Engineer: The target is a ribbon-helix-helix domain-containing protein from Ignavibacteriota, possibly just one domain of it.

Target sequence: MIKKIITTVLDPEVKDKLYKYSQENYIPAGKIVANSINEFNNSIKTNRDYKLKFNDFDRIKTETFNCSITEDLFKIVVELSTNLGISKRLLLREIITDFVTQKL

Starting minibinder: SEEEVEAHLRQEAREAARELARILDRKLAREGVSPEERRRLVAEYERRKYRETLRQVRELWRRAAAEEQ

Folding the sequences together gives this model.
Amino acid sequence: MIKKIITTVLDPEVKDKLYKYSQENYIPAGKIVANSINEFNNSIKTNRDYKLKFNDFDRIKTETFNCSITEDLFKIVVELSTNLGISKRLLLREIITDFVTQKL
Amino acid sequence: SEEEVEAHLRQEAREAARELARILDRKLAREGVSPEERRRLVAEYERRKYRETLRQVRELWRRAAAEEQ
């Protein structure tokens, strides 16, 4: 399976919660990220009125977050960000943040 | 190929550092820092974050590669 490294920026609280969940449940961080990407991709295909806002205005505390995902998922992220007219990092930040705060 | 992987890692690190730099620039502008001082601080910050991120993603790749042999 071909892998790609992806990067984004996350609020420290979100990053901490993601890693804590990863450690407590023995789920690699990359798998948690993959799940968030797949969930968002499915929601956008089945529901045109999605609720995430891709707004960079209010983010003032962020840290780099890096993980490994499959090349297929990387291509999906690139396609989604292109179609939405936003950066890959903004897309990843918002979908990961929503997944971690709403589902974990 | 190793050259393609390294180019990818550098691209990821560059883009992450640029994102962090944009966030800092907006913060400093909001705080009233002069454009000249802002440009200097942001450039230094971006360079530092690029090096830090590149180091992190190289290590992450190395660990992943070792696990797959």

Analyst: All structures and binding outcomes here are computed by a model, not measured.

Engineer: So if I introduce His8→Leu, Leu9→Gln and Leu20→Glu into the binder, does predicted binding go down?

Analyst: Yes, it drops, and the starting design remains the running best. His8 lies against the target's Lys4, Ile5 and Phe74 and hydrogen-bonds to the Ile5 backbone, while Leu9 touches Ile5 and Leu20 touches Val9. The variant cannot be placed with confidence. Polar groups may suit those greasy spots poorly, but no single change can be blamed.

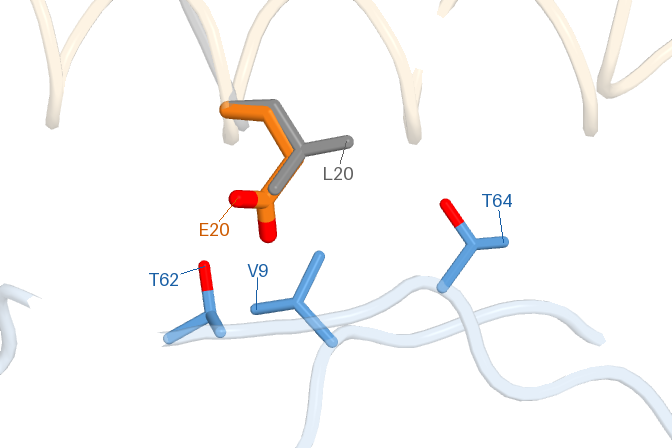
Leu20→Glu near target Val9, Thr62 and Thr64, overlaid on the earlier design's pose, with the old side chain gray, the new one orange and target residues blue. The close-ups each come from a single predicted structure, whose polar contacts are dashed; the discussion ignores those that don't recur across predictions.

Engineer: Does Ala64→Glu strengthen or weaken the modelled complex?

Analyst: Strengthens it, making this the running best. Alanine, in the binder's second helix, has no lasting contact. Glutamate reaches the target's Ser68, plausibly a good partner for a polar side chain.

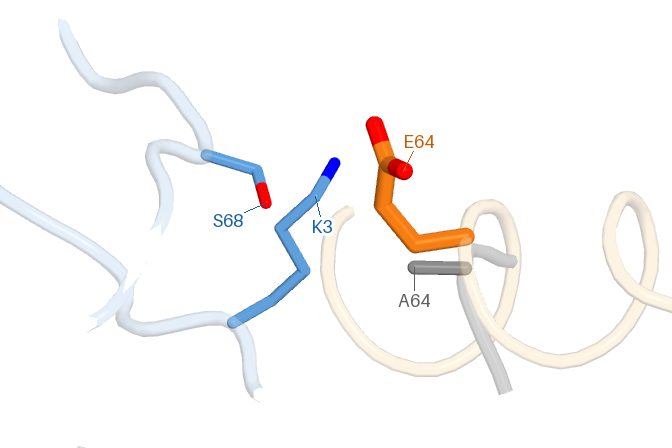
Ala64→Glu with target Lys3 and Ser68.

Engineer: What's the verdict on Val57→His?

Analyst: Favourable: predicted binding improves, and the change is carried forward. Histidine keeps valine's contacts with the target's Ile5 and Asn66 and adds hydrogen bonds to Thr7 and Asn66. The binder's Glu12 gives up its hydrogen bonds to Thr7, while Ala16 settles against that residue. A ring that both packs and hydrogen-bonds seems to suit these partly polar strands.

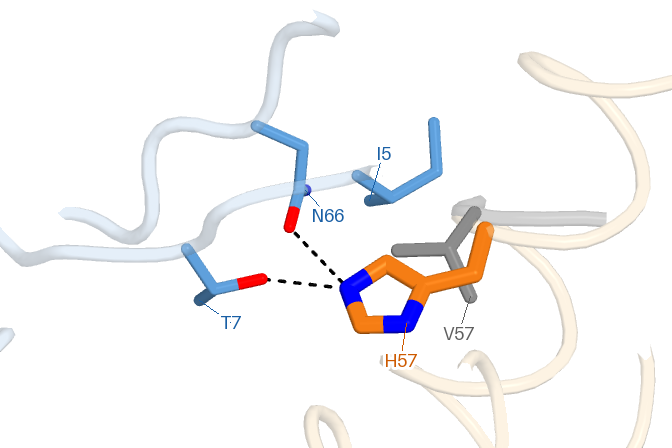
Val57→His with target Ile5, Thr7 and Asn66.

Engineer: Assess whether the His8→Trp variant is likely to gain or lose affinity.

Analyst: Likely to lose a great deal. Tryptophan still meets the target's Lys4 and Phe74, but both the packing and the backbone hydrogen bond with Ile5 disappear. The larger ring probably cannot sit as histidine does, and new contacts elsewhere don't compensate.

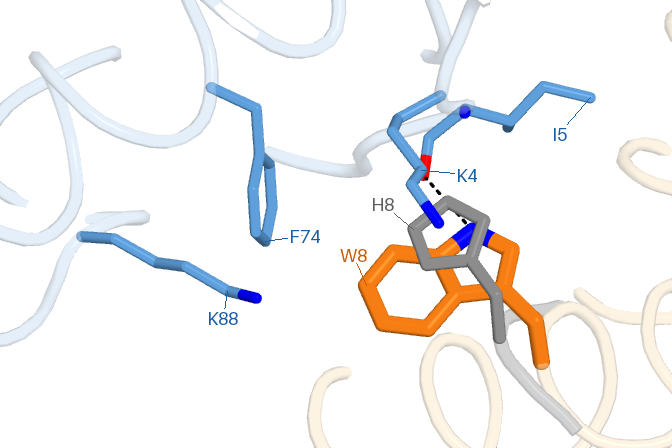
His8→Trp with target Lys4, Ile5, Phe74 and Lys88.

Engineer: If I introduce Leu9→Met, Glu19→Asp and Trp61→Tyr, does binding go down?

Analyst: No, it is predicted to hold steady, so the running best stands. Methionine keeps leucine's contact with the target's Ile5. Aspartate retains the salt bridge to Arg89, without glutamate's packing there or its hydrogen bond to Ser87. Tyrosine only grazes Ile5, whereas tryptophan rests on both Lys3 and Ile5. Each keeps its chemical character, which may explain the tolerance.

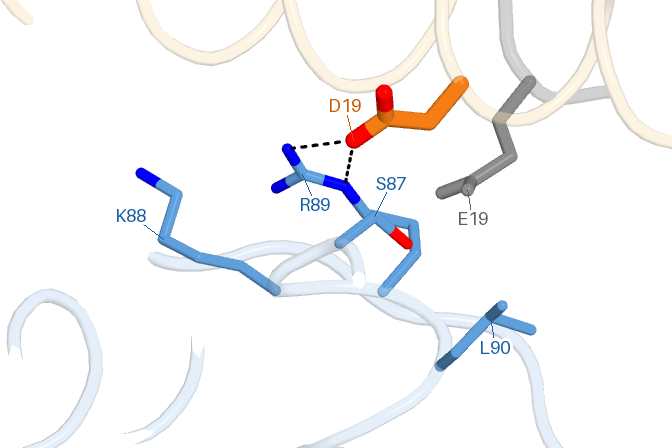
Glu19→Asp with target Ser87, Lys88, Arg89 and Leu90.

Engineer: Does Glu19→Asp alone strengthen or weaken the complex?

Analyst: Neither, in the prediction, and Glu19 stays. This time the shorter acid keeps both the hydrogen bond to the target's Ser87 and the salt bridge to Arg89. Only the packing against Arg89 goes, suggesting that charge matters more than length here.

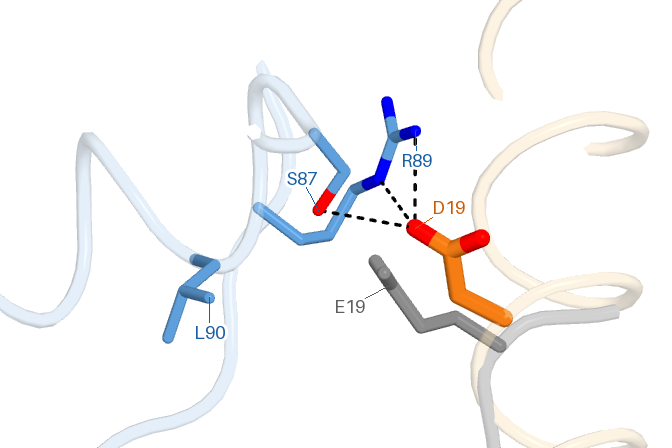
Glu19→Asp with target Ser87, Arg89 and Leu90.

Engineer: What's the verdict on Ala16→Gly?

Analyst: Very unfavourable, with much weaker predicted binding. Alanine's methyl group sits against the target's Thr7, while glycine merely brushes Arg89, and the binder's Glu19 loses its hydrogen bond to Ser87. Glycine probably leaves a gap and may also loosen the first helix.

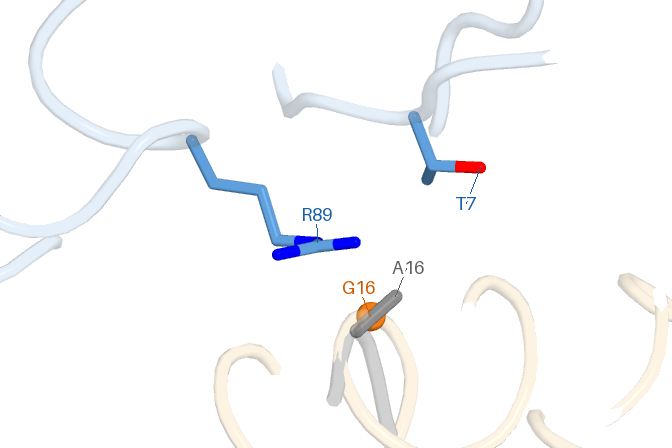
Ala16→Gly with target Thr7 and Arg89.

Engineer: Is the Glu15→Asp variant likely to gain or lose affinity?

Analyst: Likely to lose it. Glutamate forms salt bridges with the target's Lys88 and Arg89, while aspartate hardly reaches Arg89 and makes neither bridge. Unlike at binder position 19, the extra length seems necessary.

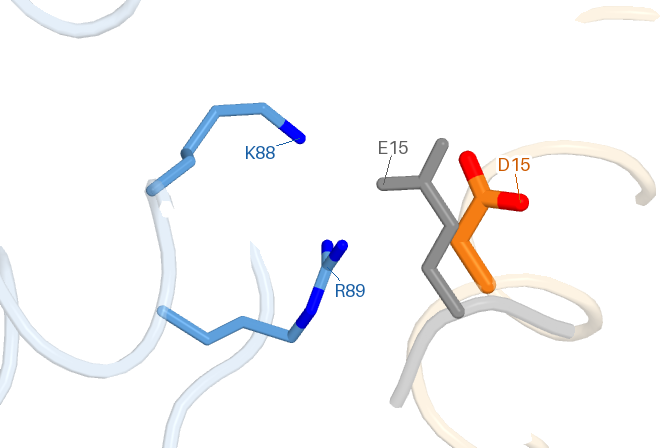
Glu15→Asp with target Lys88 and Arg89.

Engineer: So if I introduce Glu36→Ala, Thr53→Ile and Leu60→Ile, does binding go down?

Analyst: No, modelled binding stays level, and none is adopted. Binder position 36 has no lasting contact either way. Position 53 only skims the target's Thr7 and Asn66, with isoleucine also skimming Thr64. At position 60, isoleucine keeps the contacts with Ile5 and Asn66 but loses Cys67, so the interface changes little.

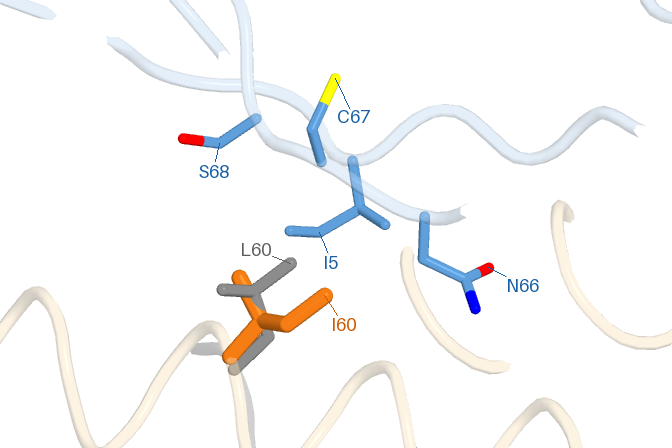
Leu60→Ile with target Ile5, Asn66, Cys67 and Ser68.

Engineer: Does Leu9→Val strengthen or weaken the complex?

Analyst: Weakens it sharply, the model predicts. Valine loses leucine's hold on the target's Ile5, and the binder's Leu60 slips off Asn66. Since the longer methionine keeps the Ile5 contact, reach seems to matter as well as hydrophobicity.

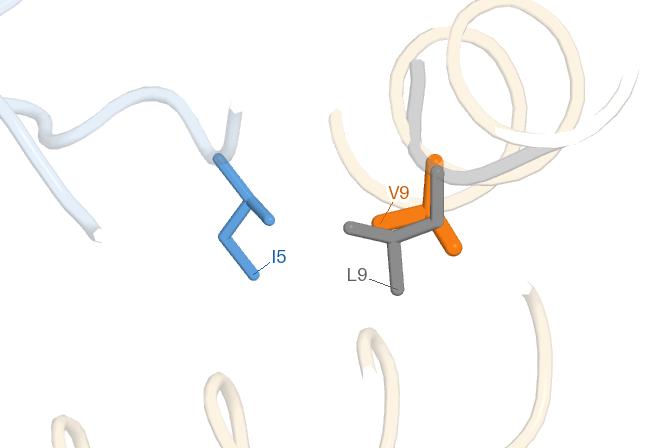
Leu9→Val with target Ile5.

Engineer: What's the verdict on Glu19→Lys?

Analyst: Strongly unfavourable: predicted binding is far weaker, with no reliable placement on the target. Glutamate pairs with the target's Arg89 and hydrogen-bonds to Ser87. Lysine would bring a positive charge beside that arginine, and repulsion would fit with aspartate being tolerated.

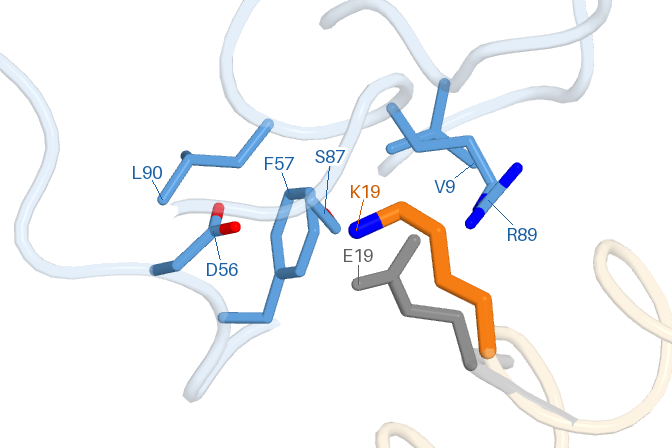
Glu19→Lys overlaid on the earlier design's pose, with target residues including Asp56, Ser87 and Arg89.

Engineer: Assess whether Lys27→His is likely to gain or lose affinity.

Analyst: Likely to lose affinity. Lysine lies against Ile60 in a target loop, whereas histidine finds no stable partner. The binder's Arg26 and Arg30 gain salt bridges to the target's Asp58, but these apparently don't make up for it.

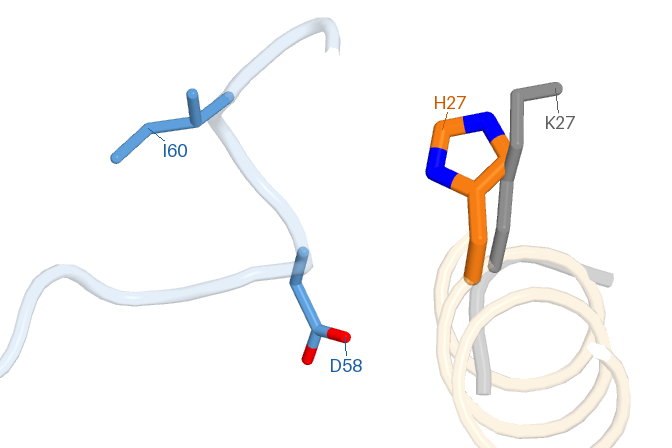
Lys27→His with target Asp58 and Ile60.

Engineer: And if I introduce Lys27→Ala, does binding go down?

Analyst: Yes, the predicted drop is large. Yet alanine still touches the target's Ile60, and the binder's Arg30 gains a bridge to Asp58, so the contacts don't explain why it fares worse than histidine. Both results could reflect a need for lysine's length or charge.

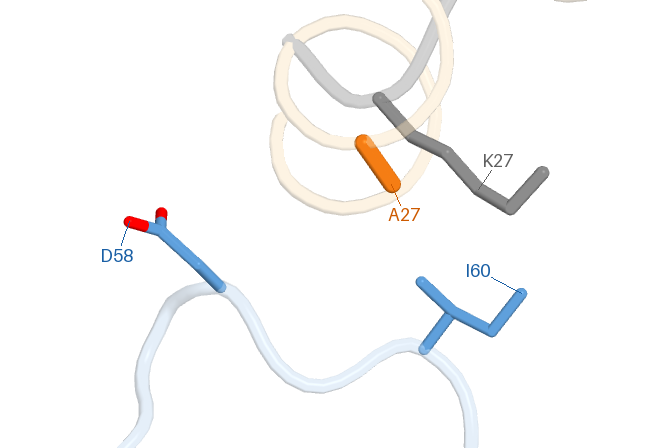
Lys27→Ala with target Asp58 and Ile60.

Engineer: Does Glu64→Tyr strengthen or weaken the complex?

Analyst: It weakens the modelled complex considerably. Tyrosine leaves the target's Ser68 to lie against Lys3 and hydrogen-bond to the Met1 backbone. Alanine also lacks the Ser68 contact and trails glutamate, so that contact or the negative charge may be what counts.

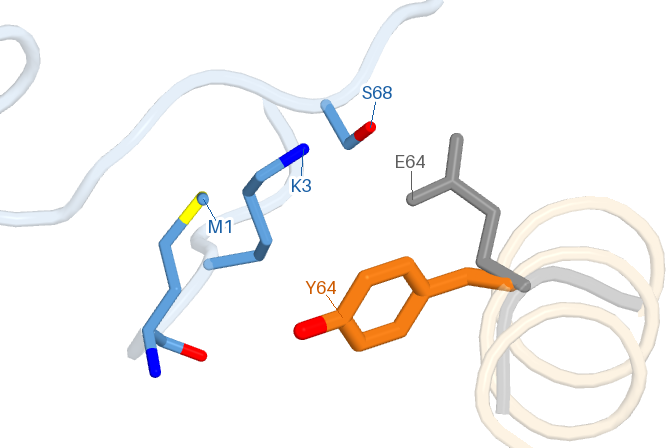
Glu64→Tyr with target Met1, Lys3 and Ser68.

Engineer: What's the verdict on Leu9→Met, Glu15→Gly and Lys27→His together?

Analyst: Unfavourable, with weaker predicted binding. Methionine still meets the target's Ile5, but glycine trades the bridges to Lys88 and Arg89 for a hydrogen bond from its backbone to Arg89. Histidine leaves the target's Ile60 and just grazes Asp58, and the binder's Glu19 loses its Ser87 bond. Lys27→His is costly alone, so glycine's share is uncertain.

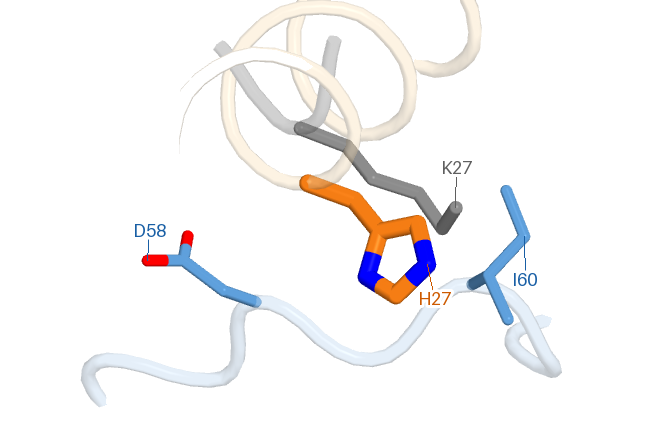
Lys27→His with target Asp58 and Ile60.

Engineer: Is His8→Leu on its own likely to gain or lose affinity?

Analyst: Likely to lose it heavily, and the model finds no trustworthy arrangement for the complex. Leucine's side chain cannot hydrogen-bond to the target's Ile5 backbone. Taken with tryptophan, this suggests that the site beside Lys4 and Phe74 needs histidine's particular size and polarity.

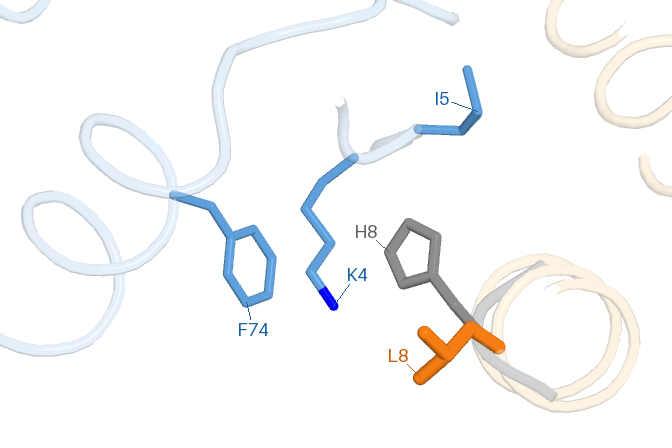
His8→Leu with target Lys4, Ile5 and Phe74.

Engineer: So if I introduce Trp61→Thr, does binding go down?

Analyst: Yes, steeply in the prediction. Tryptophan covers the target's Lys3 and Ile5, while threonine scarcely touches Ile5. Tyrosine makes equally little contact in the earlier neutral combination, so contacts alone don't explain this. Aromatic bulk may matter, or threonine may suit the helix poorly.

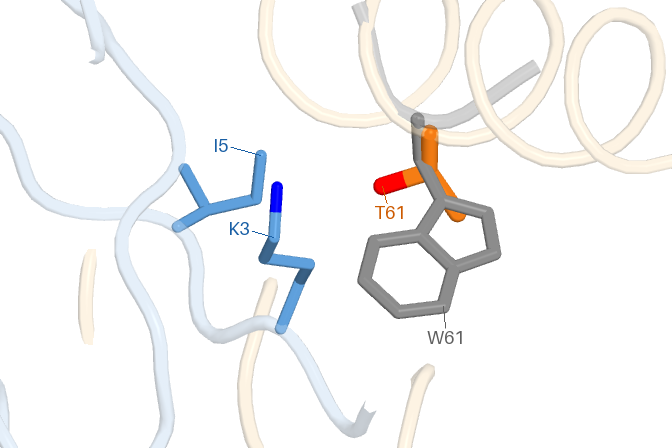
Trp61→Thr with target Lys3 and Ile5.

Engineer: Do Ala16→Leu, Gln56→Glu and Leu60→Ile strengthen or weaken the complex?

Analyst: They strengthen the predicted complex, and this variant becomes the running best. Leu16 extends alanine's contact with the target's Thr7 to Thr8 and Arg89. Glu56 keeps glutamine's hydrogen bond to Asn66, and the binder's Ile60 stays on Ile5 and Asn66 while losing Cys67. The binder's Glu15 also loses its bridge to Arg89. Fuller packing at position 16 would fit glycine's poor showing, but no variant isolates it.

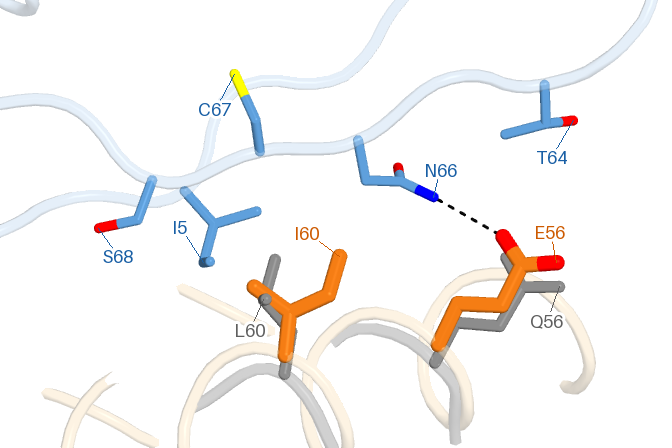
Leu60→Ile and Gln56→Glu with target Ile5, Thr64, Asn66, Cys67 and Ser68.

Engineer: What's the verdict on Trp61→Tyr alone?

Analyst: Neutral. Predicted binding is about unchanged, and Trp61 stays. Tyrosine keeps no lasting contact with the target, so tryptophan's packing on Lys3 and Ile5 appears dispensable. Threonine's penalty may instead arise within the binder's helix.

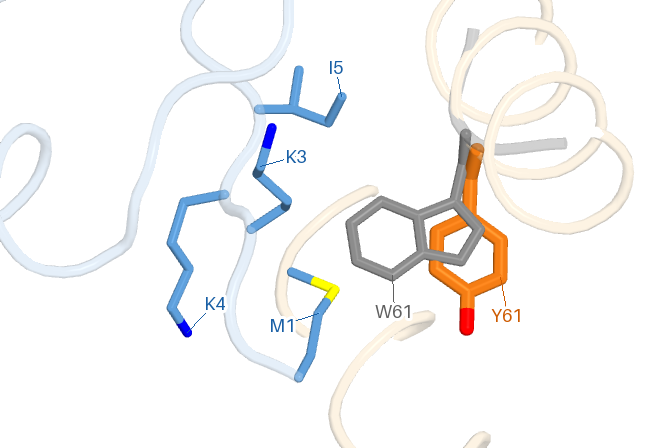
Trp61→Tyr with target Met1, Lys3, Lys4 and Ile5.

Engineer: Which design comes out best overall?

Analyst: The one carrying Ala16→Leu, Gln56→Glu, Val57→His, Leu60→Ile and Ala64→Glu. It is predicted to bind far better than the start, with a confidently modelled interface.

Final sequence: SEEEVEAHLRQEARELARELARILDRKLAREGVSPEERRRLVAEYERRKYRETLREHREIWRREAAEEQ

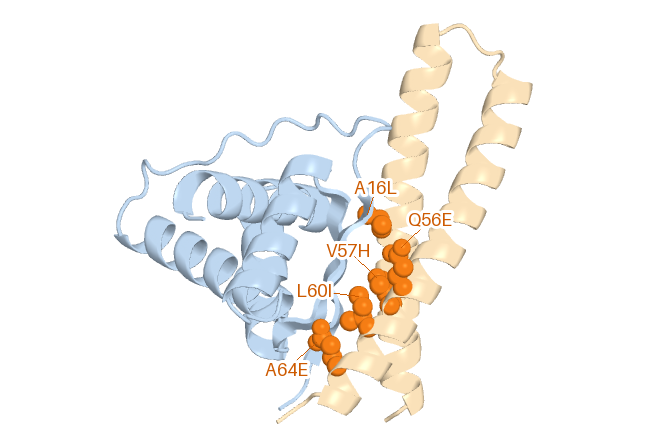
The whole final complex, with the target pale blue, the binder pale orange and side chains that differ from the start as orange spheres.

Engineer: What does this target want from a binder?

Analyst: The predictions favor close packing on its strands, backed by well-placed polar groups. Around the target's Ile5, that means histidine at binder position 8 to bond with the backbone, a long hydrophobic residue at 9, and leucine or isoleucine at 60. The target's Thr7 and Asn66 suit histidine at 57, with glutamine or glutamate at 56 also bonding to Asn66. Position 16 needs a side chain against Thr7, leucine in the best design, and Leu20 covers the target's Val9.

The target's Lys88 and Arg89 favor acids: glutamate at binder position 15 and either acid at 19, with Glu12 also pairing with Lys88. At the edges, the predictions favor Lys27 against the target's Ile60, an aromatic residue at 61, and Glu64, which ends up hydrogen-bonded to the target's Ser68. They argue against replacing His8 with leucine or tryptophan, shortening positions 9, 15 or 27, and placing glycine at 16, a positive charge at 19, threonine at 61 or tyrosine at 64.